Designing a nanobody against a thioredoxin family protein

The target is a thioredoxin family protein from a Chloroflexota bacterium. Its site combines loops and helices, with hydrophobic side chains and exposed backbone bordered by acidic residues.

Target sequence: MEQHMIELQILSTPDCPPCEIAMRIAQKLQGEFPDLSIEKIDMIEHPEVSVQYRIFSAPGVVINGKLEFVGAPKEKQLREKLRQIVTSAGA

Starting nanobody: EVQLVESGGGLVQPGGSLRLSCVGSGRFTDTDYLGWYRQAPGQEPEFLARIDHDRIPKYADSVKGRFTISRDLAKSTVYLQMDYLKPEDTAVYYCNAGLAGGGRLAWGQGTQVTVSS

Computed backbone of the complex, before any changes:
């Protein structure tokens, strides 16, 4: 049973400073969202992902299969989105 | 901003060879990651090869030993040498790149490769 699980994927390219910023922000928020799972996906080695989400810029932030941000989100923006998702999953 | 243009595709008999080229509108740098993928109709895109800033290649298992990626930064060009081609290699071939120290992806419009007797 996957209650309150949040799967966050950082769609990245190699040597990508804004991808690392997004990763650090997501990791920081794991303290507030203990069911937050974070995965980094290299779009050069996984072209199916860039085509699936129609993304041409890294990072992409996919949460539970939906592309929520393009570019590194601000911490406040990501926190608010995660809160919305937790609330919606309870409905 | 950076455009990639693939060329060198065409019709070839099984067992034949082709060399694909991918030319960038801007200069590639030694920090760019460059690669190739293909897509046949009704199938998901398939990673083939990439080459990193240290010129170390990585290949998908399906093409290892038959395909060779290389690059020429002075010509802003990435190559894919394809040997021992099979009908199942028939697809549109695309190059892709992770540019500007990350943060942007680029790929071209593709070049058709058809392997048919």
């Amino acid at each position: 049973m996957e209650q309150h699980m949040i799967e966050l994927q950082i769609l990245s390219t190699p040597d990508c400073p804004p991808c690392e910023i997004a990763m650090r922000i997501a990791q920081k928020l794991q303290g507030e969202f203990p069911d937050l799972s974070i995965e980094k996906i290299d779009m050069i080695e996984h072209p199916e992902v860039s085509v699936q989400y129609r993304i041409f810029s890294a990072p992409g932030v996919v949460i539970n299969g939906k592309l929520e941000f393009v570019g590194a989100p601000k911490e406040k923006q990501l926190r608010e989105k995660l809160r919305q998702i937790v609330t919606s999953a309870g409905a | 901003e950076v455009q990639l243009v693939e060329s060198g595709g065409g019709l070839v008999q099984p067992g034949g060879s082709l060399r694909l080229s991918c030319v960038g509108s801007g200069r590639f740098t030694d920090t760019d990651y460059l690669g190739w993928y293909r897509q046949a109709p009704g199938q998901e895109p398939e990673f083939l090869a990439r080459i990193d800033h240290d010129r170390i290649p990585k290949y998908a298992d399906s093409v290892k030993g038959r395909f060779t990626i290389s690059r020429d930064l002075a010509k802003s060009t990435v190559y894919l040498q394809m040997d021992y081609l099979k009908p199942e290699d028939t697809a549109v071939y695309y190059c892709n790149a992770g540019l500007a120290g990350g943060g942007r992806l680029a790929w071209g419009q593709g070049t058709q490769v058809t392997v048919s007797s």

Residues are numbered sequentially along each chain, not by an antibody scheme. All structures here are computed, and the binding outcomes are judged from them rather than measured. Each mutant is made from the best design so far and compared with it, and its replacements are dropped unless we say they are kept.

What happens to predicted affinity when the binder takes lysine in place of Thr31, tyrosine in place of Lys58 and glutamate in place of Leu105? Prediction: it falls sharply. The mutant has no reliable pose. In CDR3, Leu105 lay against target Met43 and Phe56, a poor home for a charge, while Lys58 in CDR2 formed a salt bridge with target Glu45. Thr31 in CDR1 only grazed target Asp15, so the other replacements are likelier culprits.

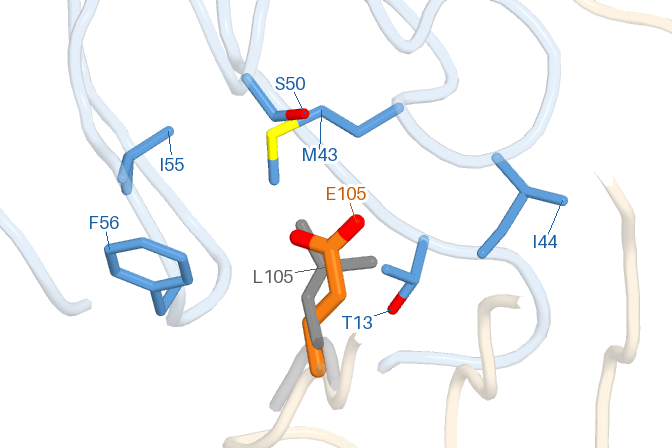
Glutamate in place of Leu105, overlaid on the earlier pose near target Met43 and Phe56, with the old side chain gray, the new orange and target residues blue. Only one of the repeated predictions is pictured each time, with dashes for its possible hydrogen bonds; the text follows the consensus of the predictions, so the two can differ.

Does tryptophan in place of Tyr33, with phenylalanine in place of Leu105, improve modelled binding, or is it a liability? Prediction: neither; it's about neutral. In CDR1, Tyr33 touched target Pro14 and Asp15, whereas tryptophan meets Thr13, Pro14 and Ile44. Phe105 retains leucine's contacts and adds target Thr13 and Ser57. Larger rings seem to fit without bringing a net benefit.

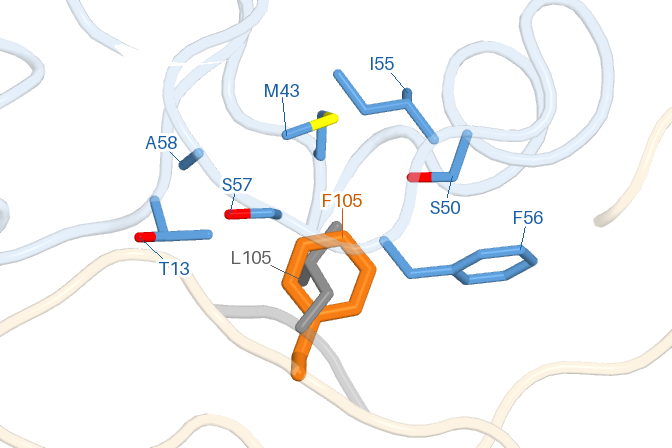
Phenylalanine in place of Leu105, with target Thr13, Met43, Phe56 and Ser57.

Suppose we might order the mutant with isoleucine in place of Arg104: should we expect better or worse binding? Prediction: worse; binding drops. This CDR3 arginine only brushed target Phe56 and Ser57, yet the mutant cannot be placed with confidence. Such light contacts do not explain the loss.

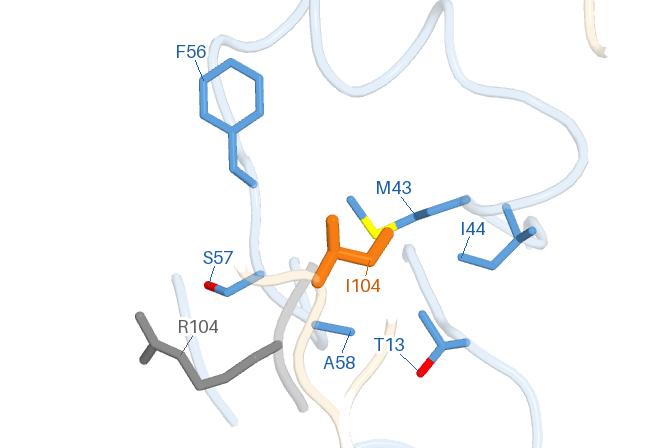
Isoleucine in place of Arg104, with target Phe56 and Ser57.

Which tag suits tyrosine in place of Arg50 with isoleucine in place of Leu105: better, worse or tie? Prediction: worse. Arg50 in CDR2 leaned on target Ile44 and paired with Glu45, and Leu105 sat against target Met43 and Phe56. No dependable pose emerges. Losing the salt bridge may matter, but neither replacement is tested alone.

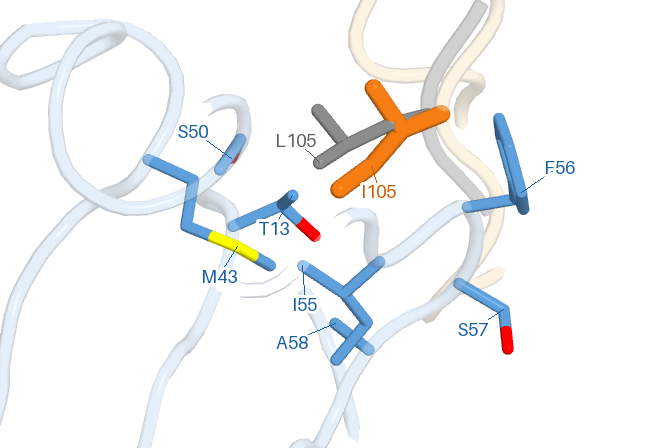
Isoleucine in place of Leu105, with target Met43 and Phe56.

Would you rate arginine in place of Gly101 as positive, negative or null for computed affinity? Prediction: negative, most likely. This CDR3 glycine skimmed target Asp15. Although arginine offers the opposite charge, the mutant's placement is uncertain; perhaps the loop needs glycine's flexibility or small size.

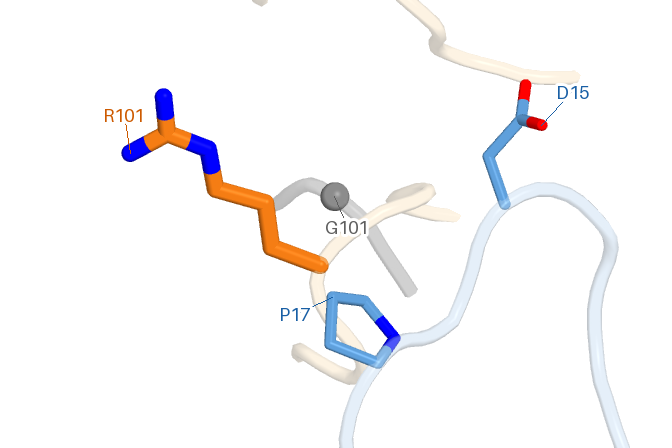
Arginine in place of Gly101, overlaid on the earlier pose near target Asp15 and Pro17.

What happens to predicted affinity with tyrosine in place of both Asn96 and Gly103, and isoleucine in place of Leu105? Prediction: it rises. Where Asn96 hardly reached the target, Tyr96 hydrogen-bonds to the backbone of target Ile44 and rests on Pro47. Tyr103 preserves glycine's backbone hydrogen bond with target Ala58 and now covers Cys16, Pro17 and Pro18. Ile105 contacts target Met43 and Ser50, retaining the backbone bond to Phe56. Aromatic rings pack well against proline, which may explain the gain, though no replacement is isolated. All three are kept.

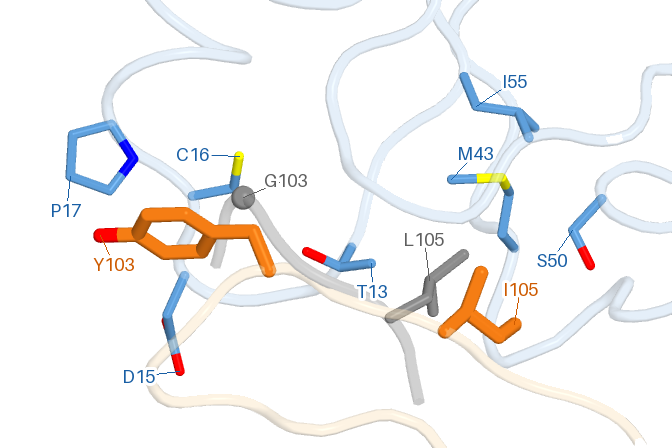
Isoleucine in place of Leu105 and tyrosine in place of Gly103, with target Cys16, Pro17, Met43 and Ser50.

Do glutamine in place of Tyr33 and asparagine in place of Gly98 improve modelled binding, or are they a liability? Prediction: they are a serious liability. Tyr33 covered target Pro14 and Ile44, and Gly98 in CDR3 just reached that same isoleucine. No convincing complex results, possibly because polar amides suit this hydrophobic patch poorly.

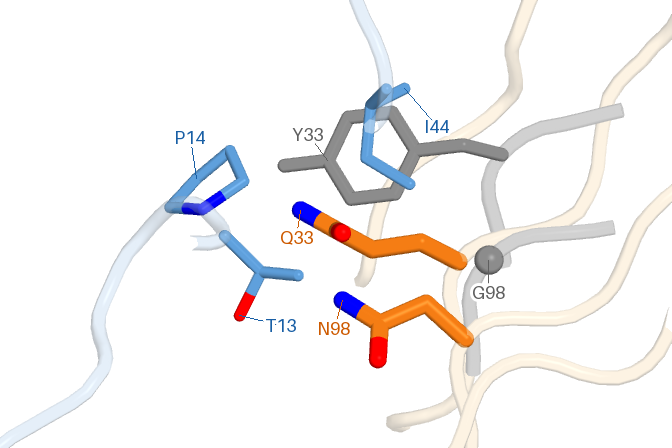
Glutamine in place of Tyr33 and asparagine in place of Gly98, with target Thr13, Pro14 and Ile44.

If we ordered tyrosine in place of Ala106, should we expect better or worse binding? Prediction: worse. This CDR3 alanine grazed target Phe56, and the tyrosine finds no lasting partner. Binder Tyr37 also loses target Pro47, and binder Ile105 loses target Ser50, suggesting that the bulk disturbs the fit.

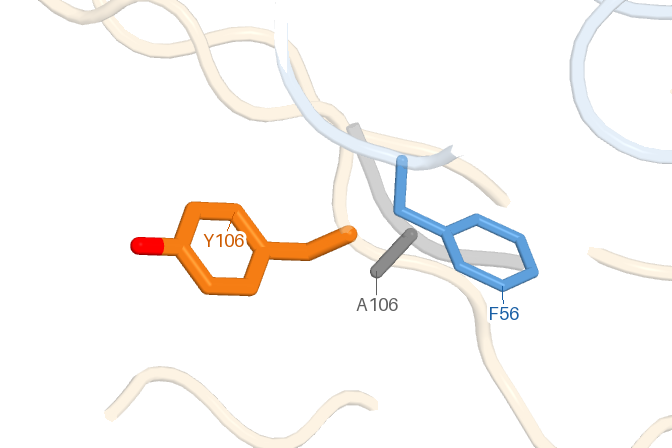
Tyrosine in place of Ala106, with target Phe56.

Is it better, worse or a tie with phenylalanine in place of Arg50 and valine in place of Ile105? Prediction: a tie. In the best design so far, Arg50 only skims target Ile44 and Glu45, whereas phenylalanine settles against both. Val105 gives up target Met43 and Ser50 but leans on Phe56 and holds its backbone bond. Gains and losses may cancel.

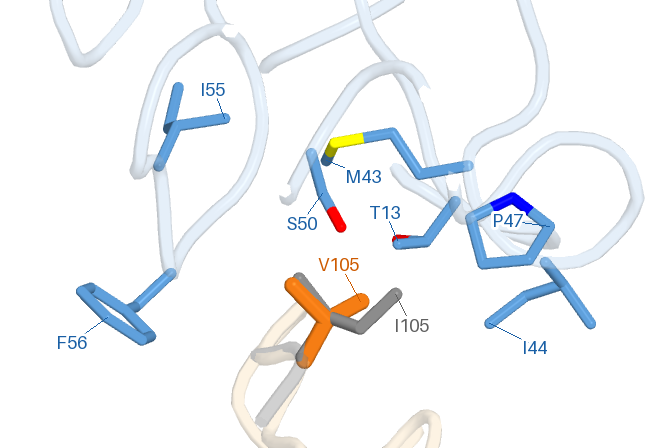
Valine in place of Ile105, with target Met43, Ser50 and Phe56.

Is tryptophan in place of Tyr96 positive, negative or null for computed affinity? Prediction: null, most likely. The hydrogen bond to the backbone of target Ile44 disappears, but the larger ring lies against Ile44 and Pro47. Framework Tyr37 gains a hydrogen bond to target Glu48 while some other packing is lost. The hydroxyl of Tyr96 therefore seems replaceable.

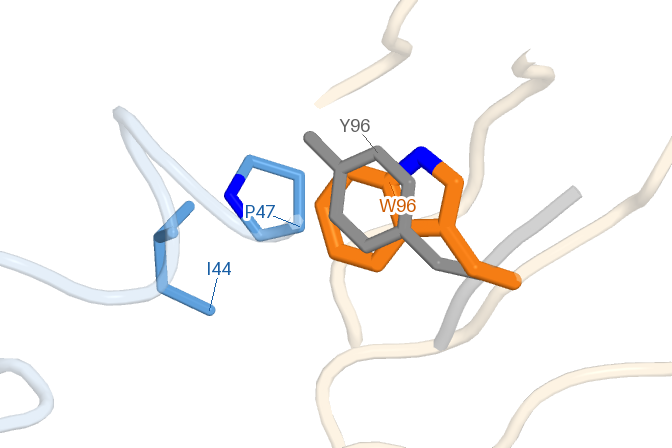
Tryptophan in place of Tyr96, with target Ile44 and Pro47.

What happens to predicted affinity with valine in place of Tyr96? Prediction: it falls steeply. No trustworthy pose remains. Valine is hydrophobic, but probably too short to span target Ile44 and Pro47 as tyrosine and tryptophan do.

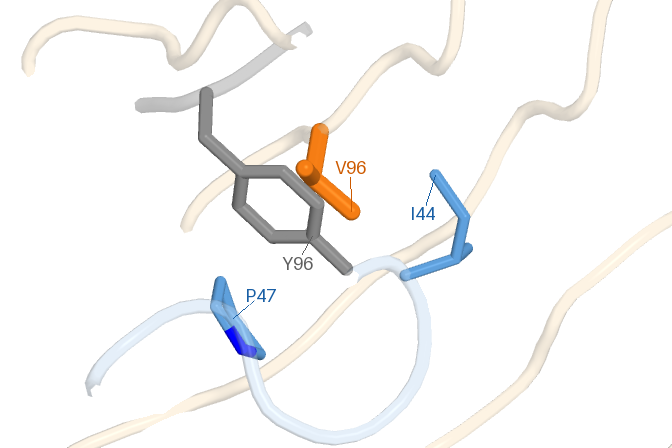
Valine in place of Tyr96, with target Ile44 and Pro47.

Do threonine in place of Tyr33, phenylalanine in place of Asp52 and tryptophan in place of Arg104 help modelled binding or hinder it? Prediction: they hinder it. Asp52 in CDR2 scarcely met target Ile44, and Arg104 only brushed target Phe56 and Ser57. With the pose unresolved, blame is hard to assign, though removing Tyr33's ring from target Pro14 and Ile44 is a plausible cost.

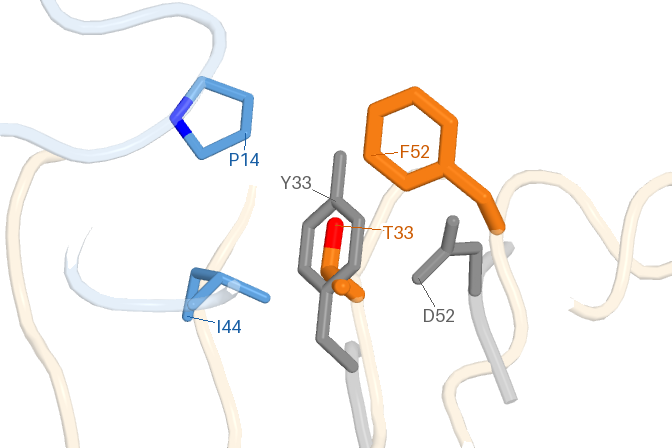
Threonine in place of Tyr33 and phenylalanine in place of Asp52, with target Pro14 and Ile44.

Before ordering asparagine in place of Tyr96 with phenylalanine in place of Gly98, would you expect tighter or weaker binding? Prediction: weaker. Phe98 reaches target Thr13, Met43, Ile44 and Ser50, where glycine offered almost nothing. But Asn96 surrenders target Ile44 and Pro47 and merely grazes Ser50. The new ring apparently cannot make up for the lost one.

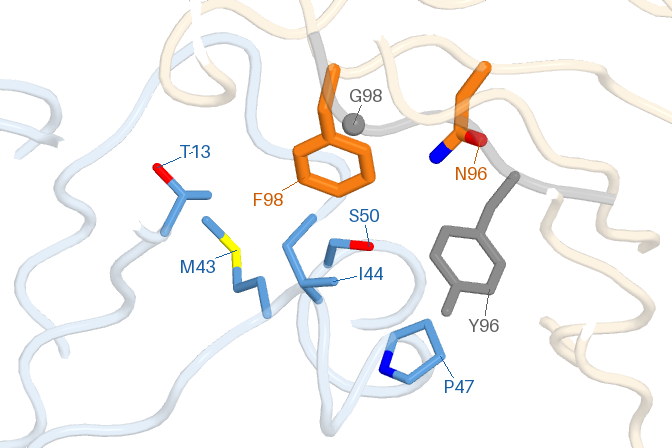
Phenylalanine in place of Gly98 and asparagine in place of Tyr96, with target Met43, Ile44 and Pro47.

How would you tag phenylalanine in place of Ile105 with leucine in place of Ala106: better, worse or tie? Prediction: worse. Phe105 retains isoleucine's contacts and adds target Ile44 and Pro47, while Leu106, like alanine, hardly meets target Phe56. The contacts do not explain this, although enlarging binder residue 106 also hurt when tried alone.

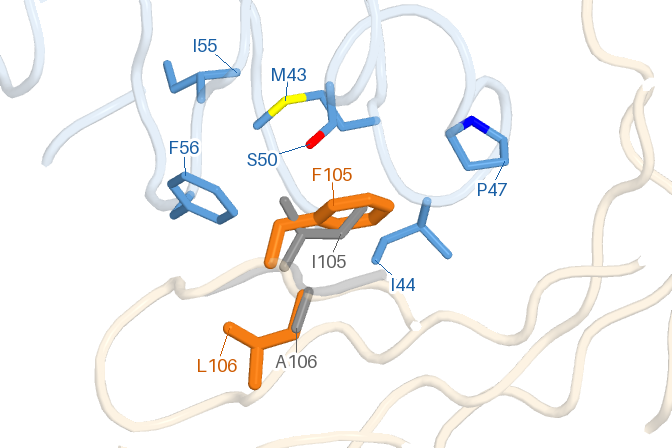
Phenylalanine in place of Ile105 and leucine in place of Ala106, with target Met43, Ile44, Pro47 and Phe56.

Are tyrosine in place of Gly98 and threonine in place of Gly102 positive, negative or null for computed affinity? Prediction: positive, most likely. Where glycine just brushed target Ile44, Tyr98 nestles against Thr13, Pro14 and Ile44, hydrogen-bonding to Thr13 and the backbone of Pro14. Binder Tyr96 lets go of target Pro47, and Ile105 of target Ser50. CDR3 residue 102 has no stable contact before or after, so Tyr98 looks the likelier contributor, though threonine could shape the loop. Both are kept.

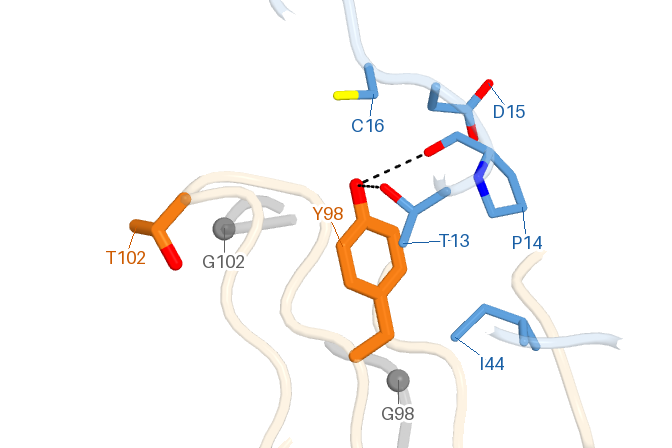
Tyrosine in place of Gly98 and threonine in place of Gly102, with target Thr13, Pro14 and Ile44.

What happens to predicted affinity with lysine in place of Arg50 and arginine in place of Ile105? Prediction: it plunges. The mutant has no credible pose. In the best design so far, Arg50 touches target Ile44 and pairs with Glu45, and lysine at least preserves that charge. Arginine at 105 is more suspect, bringing charge where isoleucine lay against target Met43 and Phe56.

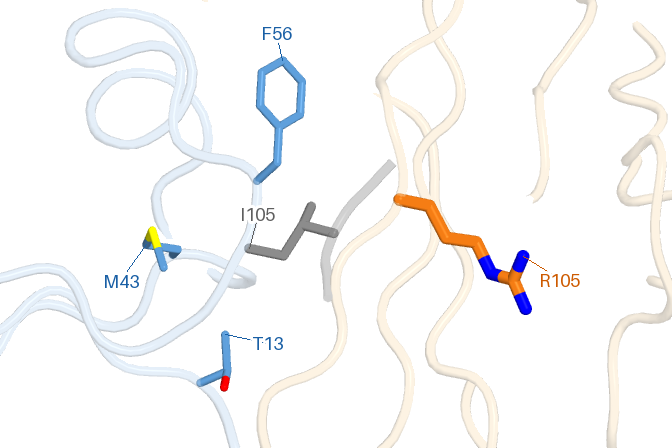
Arginine in place of Ile105, overlaid on the earlier pose near target Thr13, Met43 and Phe56.

Do proline in place of Tyr98 and alanine in place of Ile105 improve modelled binding, or are they a liability? Prediction: a severe liability. The binder cannot be positioned reliably. Proline cannot reproduce tyrosine's hydrogen bonds to target Thr13 and Pro14 and may distort CDR3, while alanine offers little to target Met43 and Phe56.

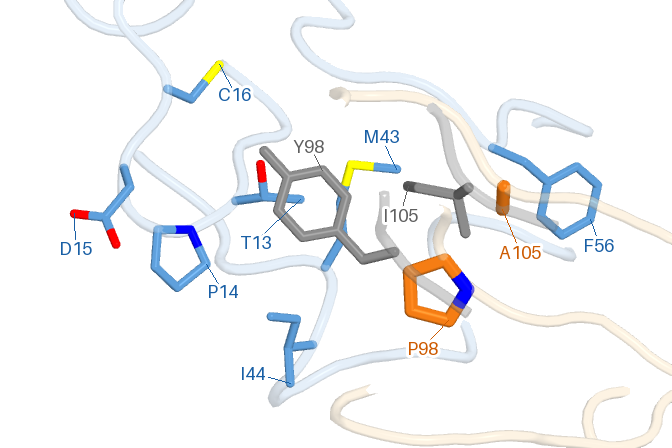
Proline in place of Tyr98 and alanine in place of Ile105, with target Thr13, Pro14, Met43 and Phe56.

If we ordered tyrosine in place of Thr29, should we expect better or worse binding? Prediction: far better, and the replacement is kept. Neither side chain at this CDR1 position makes a sustained target contact. In the framework, Tyr37 trades target Val51 for packing and a backbone hydrogen bond at Ile44, and binder Glu44 meets target Glu48. Binder Phe47 loses target Pro47, and Ile105 stops packing against target Phe56. An indirect shift in pose is possible, but the contacts do not explain so large a gain.

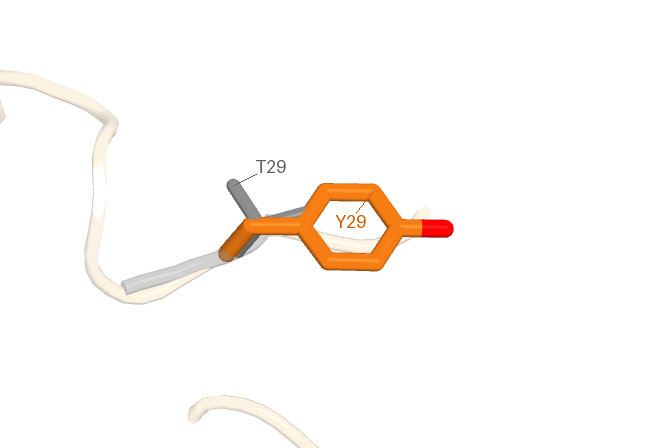
Tyrosine in place of Thr29, with the earlier binder overlaid on the mutant's pose and no target residue near enough to draw.

This mutant is the overall best, predicted to bind far better than the start and modelled with a confident interface. It carries the new residues Tyr29, Tyr96, Tyr98, Thr102, Tyr103 and Ile105.

Final nanobody: EVQLVESGGGLVQPGGSLRLSCVGSGRFYDTDYLGWYRQAPGQEPEFLARIDHDRIPKYADSVKGRFTISRDLAKSTVYLQMDYLKPEDTAVYYCYAYLAGTYRIAWGQGTQVTVSS

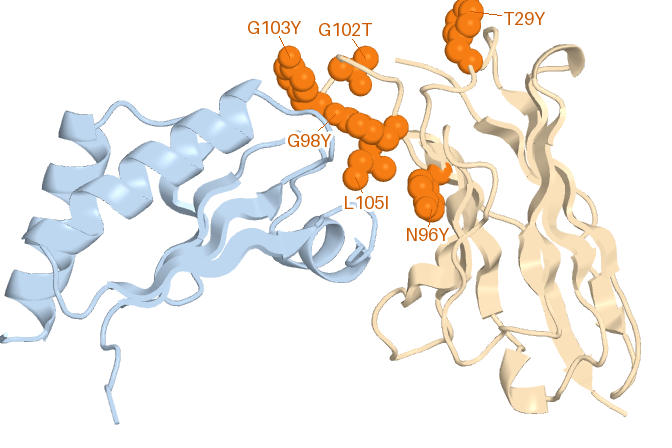
The whole final complex, with the target pale blue, the binder pale orange and side chains that differ from the start as orange spheres.

So what does this target want? The predictions favor aromatic rings around its Ile44 and its prolines: binder Tyr33 and Tyr98 against target Pro14 and Ile44, tyrosine or tryptophan at binder position 96, and Tyr103 over target Cys16, Pro17 and Pro18. They favor a hydrophobic residue such as isoleucine at binder position 105, beside target Met43, with the backbones of 103 and 105 bonded to target Ala58 and Phe56. Framework Tyr37, Pro45 and Trp107 cover the helix around target Pro47, while binder Arg50 and Lys58 pair with target Glu45. Tyrosine is also favored at binder position 29, for unclear reasons.

The predictions argue against valine at binder position 96, bulk at 106, arginine at 101 and isoleucine at 104. Charge or alanine at 105, and loss of the ring at 33 or 98, also look worth avoiding, though those replacements were only tried alongside others.